Substitutions in a minibinder against bacterial acylphosphatase

A phenylalanine on a loop of the target, bacterial acylphosphatase, lay at the centre of the site, where three helices of a 90-residue minibinder met it. All structures and outcomes described here were computed predictions, not experimental measurements.

Target sequence: MVCFCIKISGLVQGVFFRYSAKVEAEKLALVGYVKNLDDGLVESVVCGKAEKIDEFVKWCHKGPVLAQVEKVEIKEIPFRKFENFNIV

Starting binder sequence: MSEYDFTPEERALVEDRFRRLRRDSRKKGISEKAVEEFRDLFLYTGELADFLENVRRAARNREDVLRLMRENLRLNGEEFIRMHLERMAQ

The predicted pose of the binder on its target:
């Protein structure tokens, strides 16, 4: 089990990104969180199997239908314990 | 909804889209809990304010605001259903 921090840029707030990410993460058995940052980015921390995190990141490059994703930056981070995936 | 200034037309449009989504989701076997979580996030976590800002920035006039709101909410509702059907199918 590994953890990654994901920063998503573009037209990504006000487009149901957080809700859509929760659905995707739950489908992939990932835990962590997603939140809107004050600078307009969406930040997500995901923990789980590396191949499922890769699938989640690929989804982040597309996003929900109203999103216009410009960049997805990822960084492996030290393990953090989460019980489920939450919108914060 | 009381957090943000809707016009009566904007409020009616939002209420109508969620009424339709609730009905359509029930027909597809998608839980009412999922619909209410989606609605609550939209209305009460700042998503609506950002949504309206995006629409107003893109709109050319007031009538265009309503058109874009209707179109975008329809697309989001269709996507909500697709995501849940895909999750149910795996």
């Amino acid at each position: 089990m590994v953890c990654f921090c994901i920063k998503i840029s573009g037209l990504v707030q006000g487009v149901f990104f957080r809700y859509s990410a929760k659905v995707e993460a739950e489908k992939l058995a990932l835990v962590g969180y997603v939140k809107n940052l004050d600078d307009g980015l969406v930040e997500s921390v995901v923990c789980g199997k590396a191949e499922k995190i890769d699938e989640f990141v690929k989804w982040c490059h597309k996003g929900p239908v109203l999103a216009q994703v410009e960049k997805v930056e990822i960084k492996e981070i030290p393990f953090r314990k989460f019980e489920n995936f939450n919108i914060v | 909804m009381s957090e943000y200034d809707f016009t009566p037309e904007e409020r009616a449009l939002v209420e109508d889209r969620f009424r339709r989504l609730r009905r359509d989701s029930r027909k597809k076997g998608i839980s009412e809990k999922a619909v209410e979580e989606f609605r609550d996030l939209f209305l009460y976590t700042g998503e609506l304010a950002d949504f309206l800002e995006n629409v107003r920035r893109a709109a050319r006039n007031r009538e265009d605001v309503l058109r874009l709101m209707r179109e975008n909410l329809r697309l989001n509702g269709e996507e909500f259903i697709r995501m849940h059907l895909e999750r149910m199918a795996q």

This phenylalanine, F16, followed Q13, G14 and V15 in the loop and led into a target helix bearing R18 and Y19. A second target loop presented P64, V65 and L66. Each trial was compared with the best design up to that point, called the reference, which was initially the starting binder.

The first trial, E to Y at position 47, gave far weaker predicted binding than the reference. The glutamate, on helix 3, had formed a salt bridge with target R18 and hydrogen bonds to the backbone of V15 and F16. The variant could not be placed reliably, plausibly because a bulky, neutral ring cannot stand in for a carboxylate.

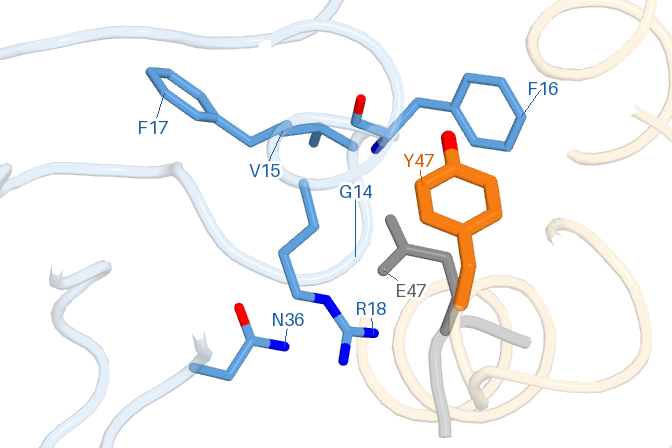
E to Y at position 47, with the old side chain gray, the new one orange, and target residues G14 to R18 and N36 blue. Only one of the repeated predictions is pictured each time, with dashes for its possible hydrogen bonds; the text counts only contacts that most of the models share.

The second trial's variant, E to Y at position 37 with N to I at position 76, was predicted to bind far less tightly. E37 on helix 2 had only grazed target Y19, while N76 on helix 4 lay against F16 and L66. No dependable complex emerged, and the two effects could not be separated.

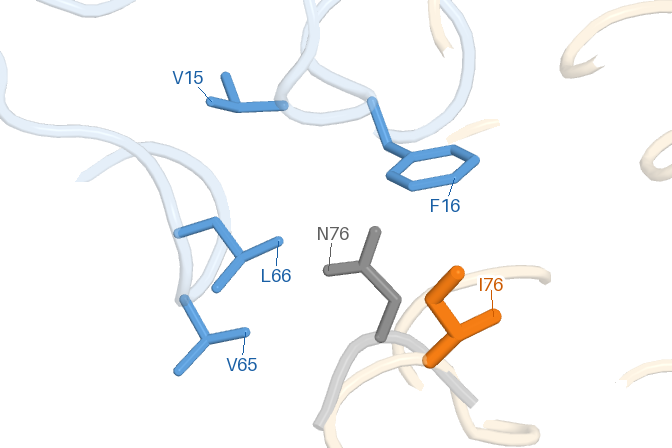
N to I at position 76, overlaid on the earlier design's pose, with target V15, F16, V65 and L66.

For E to Q at position 79 with Q to D at position 90, binding was expected to be weaker. Q79 preserved the packing on target P64 and V65 and the hydrogen bond to the V65 backbone. The terminal D90 lost the glutamine's contact with target K27, although either substitution could have been responsible for the decline.

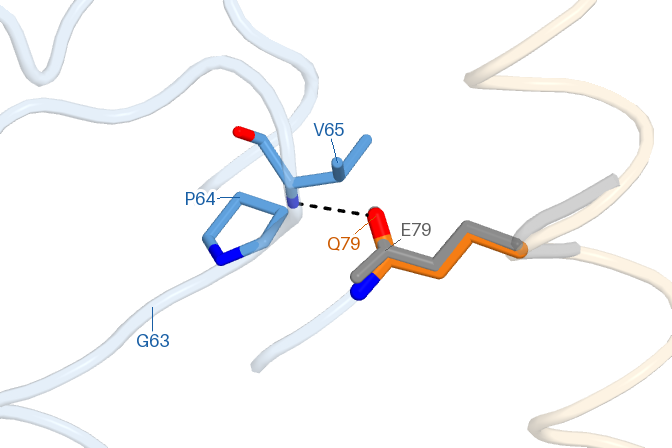
E to Q at position 79, with target G63, P64 and V65.

The fourth trial, N to R at position 72 with H to E at position 84, gave stronger predicted binding and became the reference. Both helix 4 positions kept their roles, R72 resting on target L66 and E84 hydrogen bonding to Y19, while binder R87 gained contact with target V23. Neither substitution could be credited alone.

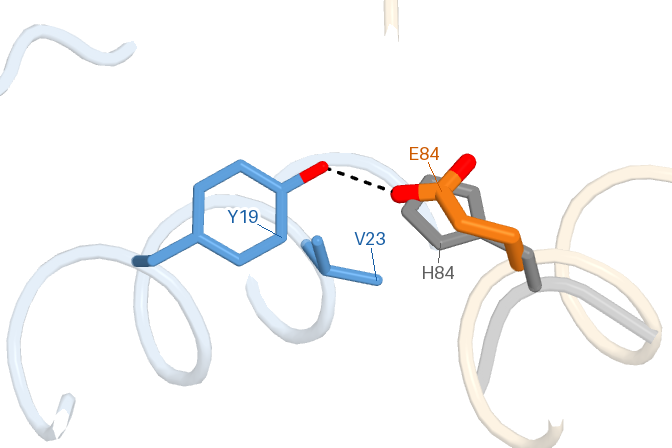
H to E at position 84, with target Y19 and V23.

The variant with R to L at position 72 was predicted to bind less tightly than this reference. Leucine met target L66 as arginine had, so the contacts did not explain the difference. Arginine's length or charge may have contributed, and it was retained.

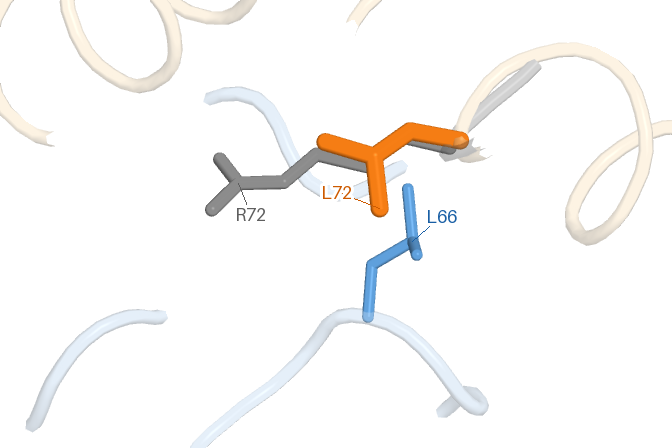
R to L at position 72, beside target L66.

For E to D at position 47 with R to P at position 72, expected binding was far weaker. E47 had engaged target R18 and the backbone from G14 to F16, and R72 had touched L66, but the variant had no credible placement. Aspartate's shorter reach and proline's tendency to break helices were both plausible causes.

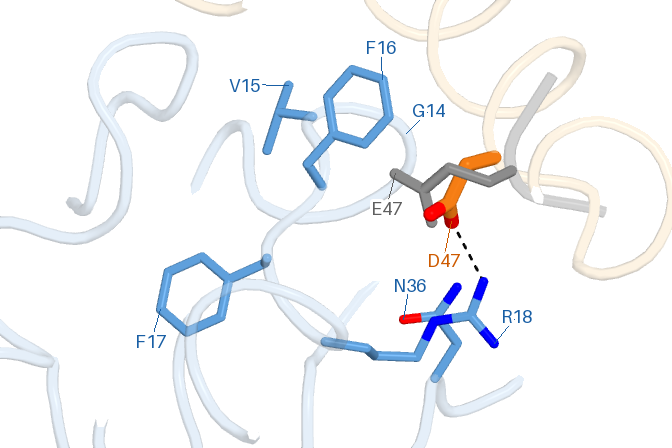
E to D at position 47, with target G14 to R18 and N36.

The seventh trial, R to N at position 72 with E to M at position 84, gave weaker predicted binding. N72 still met target L66, but M84 exchanged the hydrogen bond to Y19 for nonpolar contact with V23. Elsewhere in the binder, N76 gained packing on target L66, while E47 lost it on F16 and R87 on V23. The cost could not be assigned to one substitution.

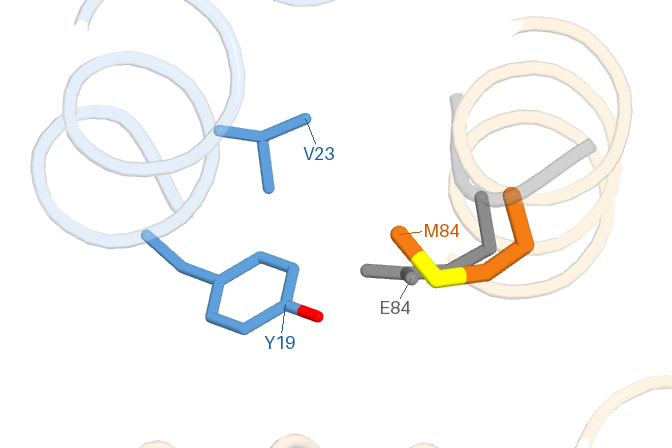
E to M at position 84, with target Y19 and V23.

The variant combining F to W at position 51 with R to V at position 72 was predicted to bind far less tightly. F51 on helix 3 had rested against target G14 and F16, and R72 against L66, whereas the new complex was uncertain. Tryptophan may have crowded the loop, or valine, which is short and poorly suited to helices, may have unsettled helix 4.

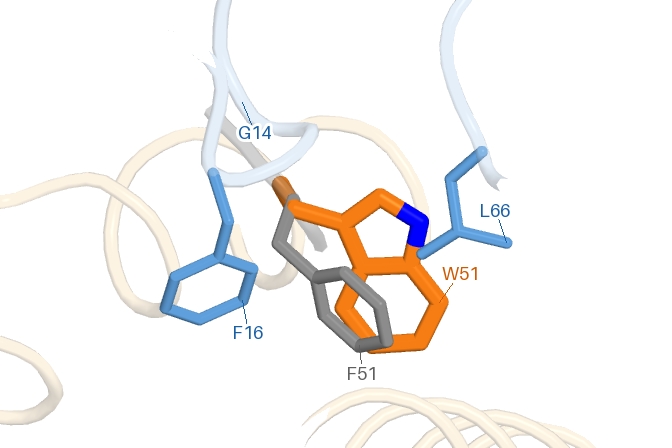
F to W at position 51, with target G14, F16 and L66.

For E to S at position 47 with F to Q at position 51, binding was expected to be far weaker. The pair removed both the carboxylate facing target R18 and the ring against G14 and F16, and no reliable arrangement was found. Neutral polar side chains presumably replaced neither the charge nor the nonpolar surface.

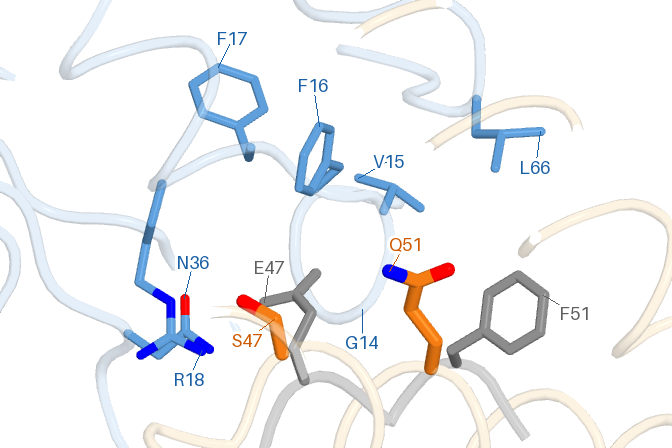
E to S at position 47 and F to Q at position 51, with target G14 to R18, N36 and L66.

The tenth trial, L to F at position 41, gave stronger predicted binding and was carried forward. Leucine on helix 2 had touched target Y19 and I87. Phenylalanine kept those neighbours and also reached F16 and R18, suggesting that its broad ring filled space the leucine had left open. As the only substitution, it could be credited with the gain.

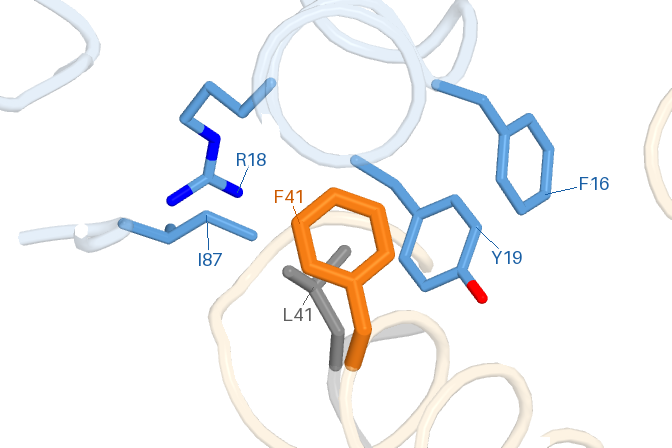
L to F at position 41, with target F16, R18, Y19 and I87.

The variant with N to M at position 76 was predicted to bind about as tightly as the new reference. Methionine kept asparagine's contact with target F16 but not with L66, which binder L75 picked up. These shifts may have offset each other, and the reference stood.

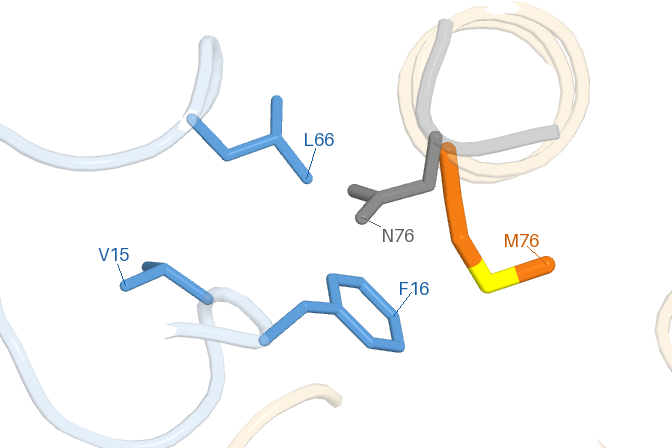
N to M at position 76, with target V15, F16 and L66.

For Q to R at position 90, expected binding was on par with the reference, which was kept. Glutamine had lain against target K27, whereas arginine found no lasting partner. This contact at the chain's end therefore appeared to contribute little.

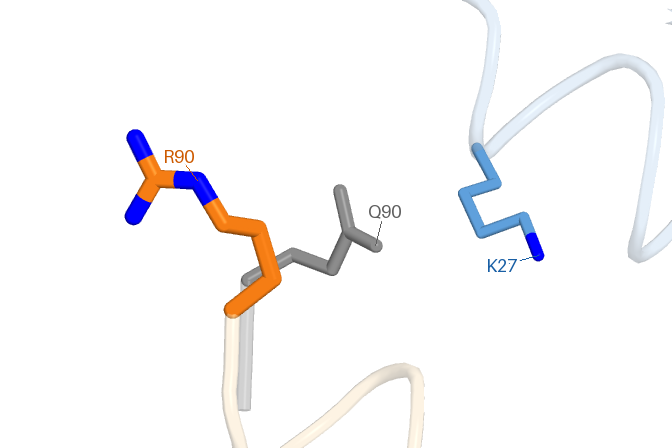
Q to R at position 90, near target K27.

The thirteenth trial, E to Y at position 47 in the updated reference, gave far weaker predicted binding. Tyrosine lay against target G14, V15 and F16 but lacked the backbone hydrogen bonds and the salt bridge to R18. Binder F42, F51 and N76 all lost contact with target F16. New contacts from binder E79 and M83 to that ring, and a hydrogen bond from D50 to target N36, apparently could not compensate.

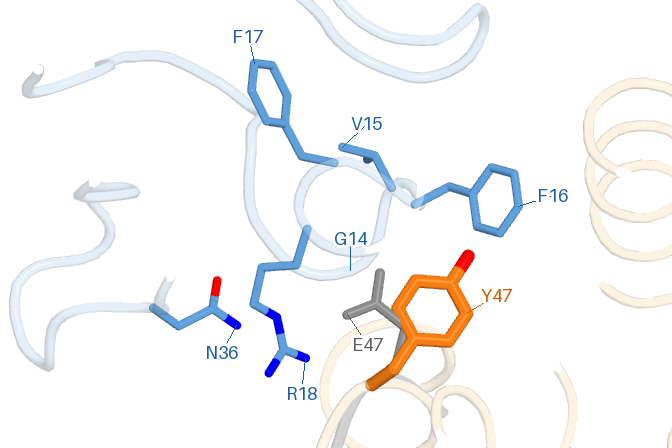
E to Y at position 47, with target G14 to R18 and N36.

The variant pairing T to I at position 45 with D to N at position 50 was predicted to bind less tightly. I45 on helix 2 kept the backbone hydrogen bond to target R18 but lost the one made by threonine's hydroxyl. N50 settled against target Q13, which aspartate had only brushed. The missing hydroxyl was a plausible cause, though it was not tested alone.

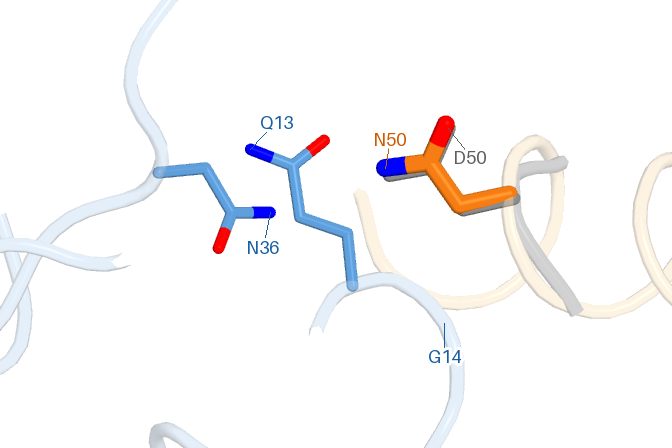
D to N at position 50, with target Q13, G14 and N36.

For N to A at position 76 with E to H at position 84, binding was expected to be stronger, and both entered the reference. Alanine, small and favourable in helices, stayed against target F16 while binder L75 took over L66. H84 restored a hydrogen bond to target Y19, which E84 by then scarcely reached. The gain, attributable only to the pair, came although binder E86 lost a salt bridge to target K27 and R87 lost contact with V23.

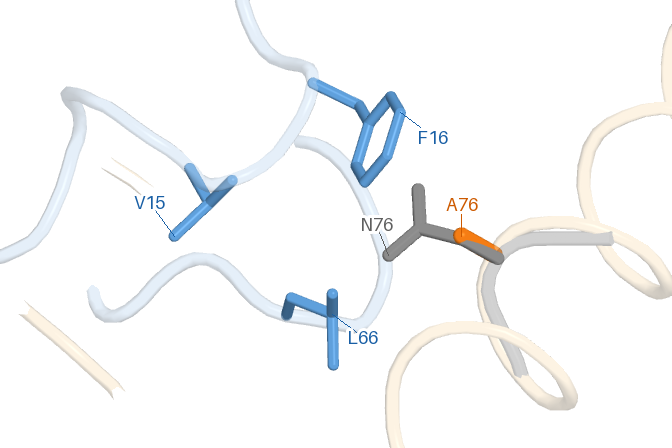
N to A at position 76, with target V15, F16 and L66.

The sixteenth trial, F to Q at position 38, gave roughly equivalent predicted binding and was not adopted. Glutamine on helix 2 met target F16 and Y19 as the ring had, although binder F51 lost contact with F16. An aromatic side chain thus seemed dispensable here.

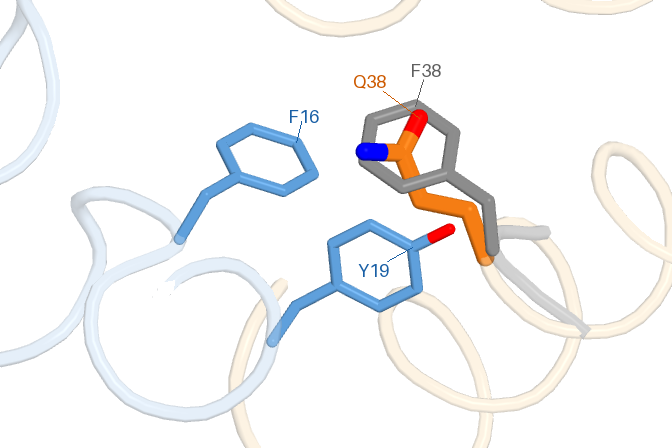
F to Q at position 38, with target F16 and Y19.

The variant with F to G at position 38 and F to A at position 80 was predicted to bind far less tightly. Both rings had lain against target Y19, and F38 also against F16. Without them the binder could not be positioned with confidence, perhaps because the interface was hollowed out or glycine loosened helix 2.

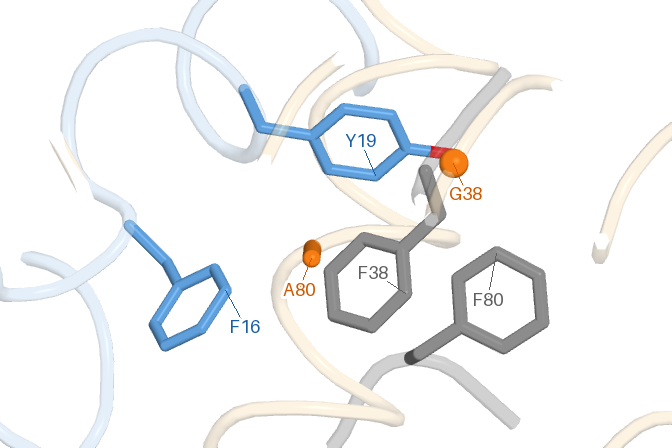
F to G at position 38 and F to A at position 80, overlaid on the earlier design's pose, with target F16 and Y19.

For N to F at position 54 with E to I at position 79, expected binding was far weaker. F54 on helix 3 lost the hydrogen bond to the backbone of target Q13 and found no stable contact. I79 lay on target V65 and L66 but no longer touched P64 or bonded to the V65 backbone. Binder E47 gained packing on target F16, while F51 lost it and R72 left L66. Losing polar links to both target loops probably mattered, though their shares were unknown.

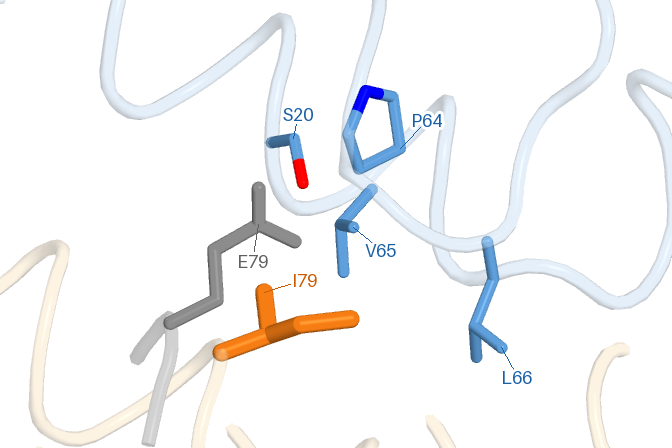
E to I at position 79, with target S20, P64, V65 and L66.

The best design overall was that of the fifteenth trial, predicted to bind far more strongly than the start and with a confidently modelled interface. It carried L to F at position 41, N to R at position 72 and N to A at position 76, while position 84 had returned to histidine.

Final binder sequence: MSEYDFTPEERALVEDRFRRLRRDSRKKGISEKAVEEFRDFFLYTGELADFLENVRRAARNREDVLRLMRERLRLAGEEFIRMHLERMAQ

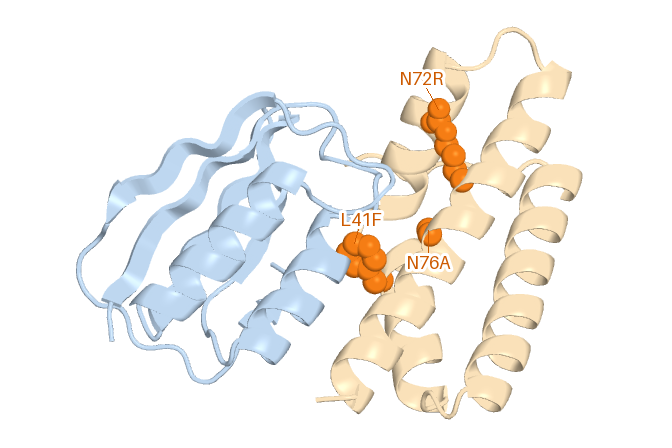
The whole final complex, with the target pale blue, the binder pale orange and side chains that differ from the start as orange spheres.

Taken together, the predictions favoured a glutamate at binder position 47, pairing with target R18 and hydrogen bonding to the adjacent loop backbone. Around target F16 and Y19 they favoured a largely nonpolar surface, supplied by binder F38, F41, F42, F51, L73, A76, F80 and M83. Phenylalanine outranked leucine at position 41, as arginine did at position 72 beside target L66. Polar side chains completed the modelled interface, with binder T45, N54, E79, H84 and R87 meeting target R18, Q13, V65, Y19 and E26 respectively, although none was varied alone.

The predictions tolerated glutamine at position 38, methionine at 76 and arginine at 90. They disfavoured every variant that replaced E47. On the less direct evidence of paired substitutions, they also argued against changing F51, stripping the bulk from positions 38 and 80 together, or placing nonpolar side chains at the hydrogen-bonding positions 45, 54, 79 and 84.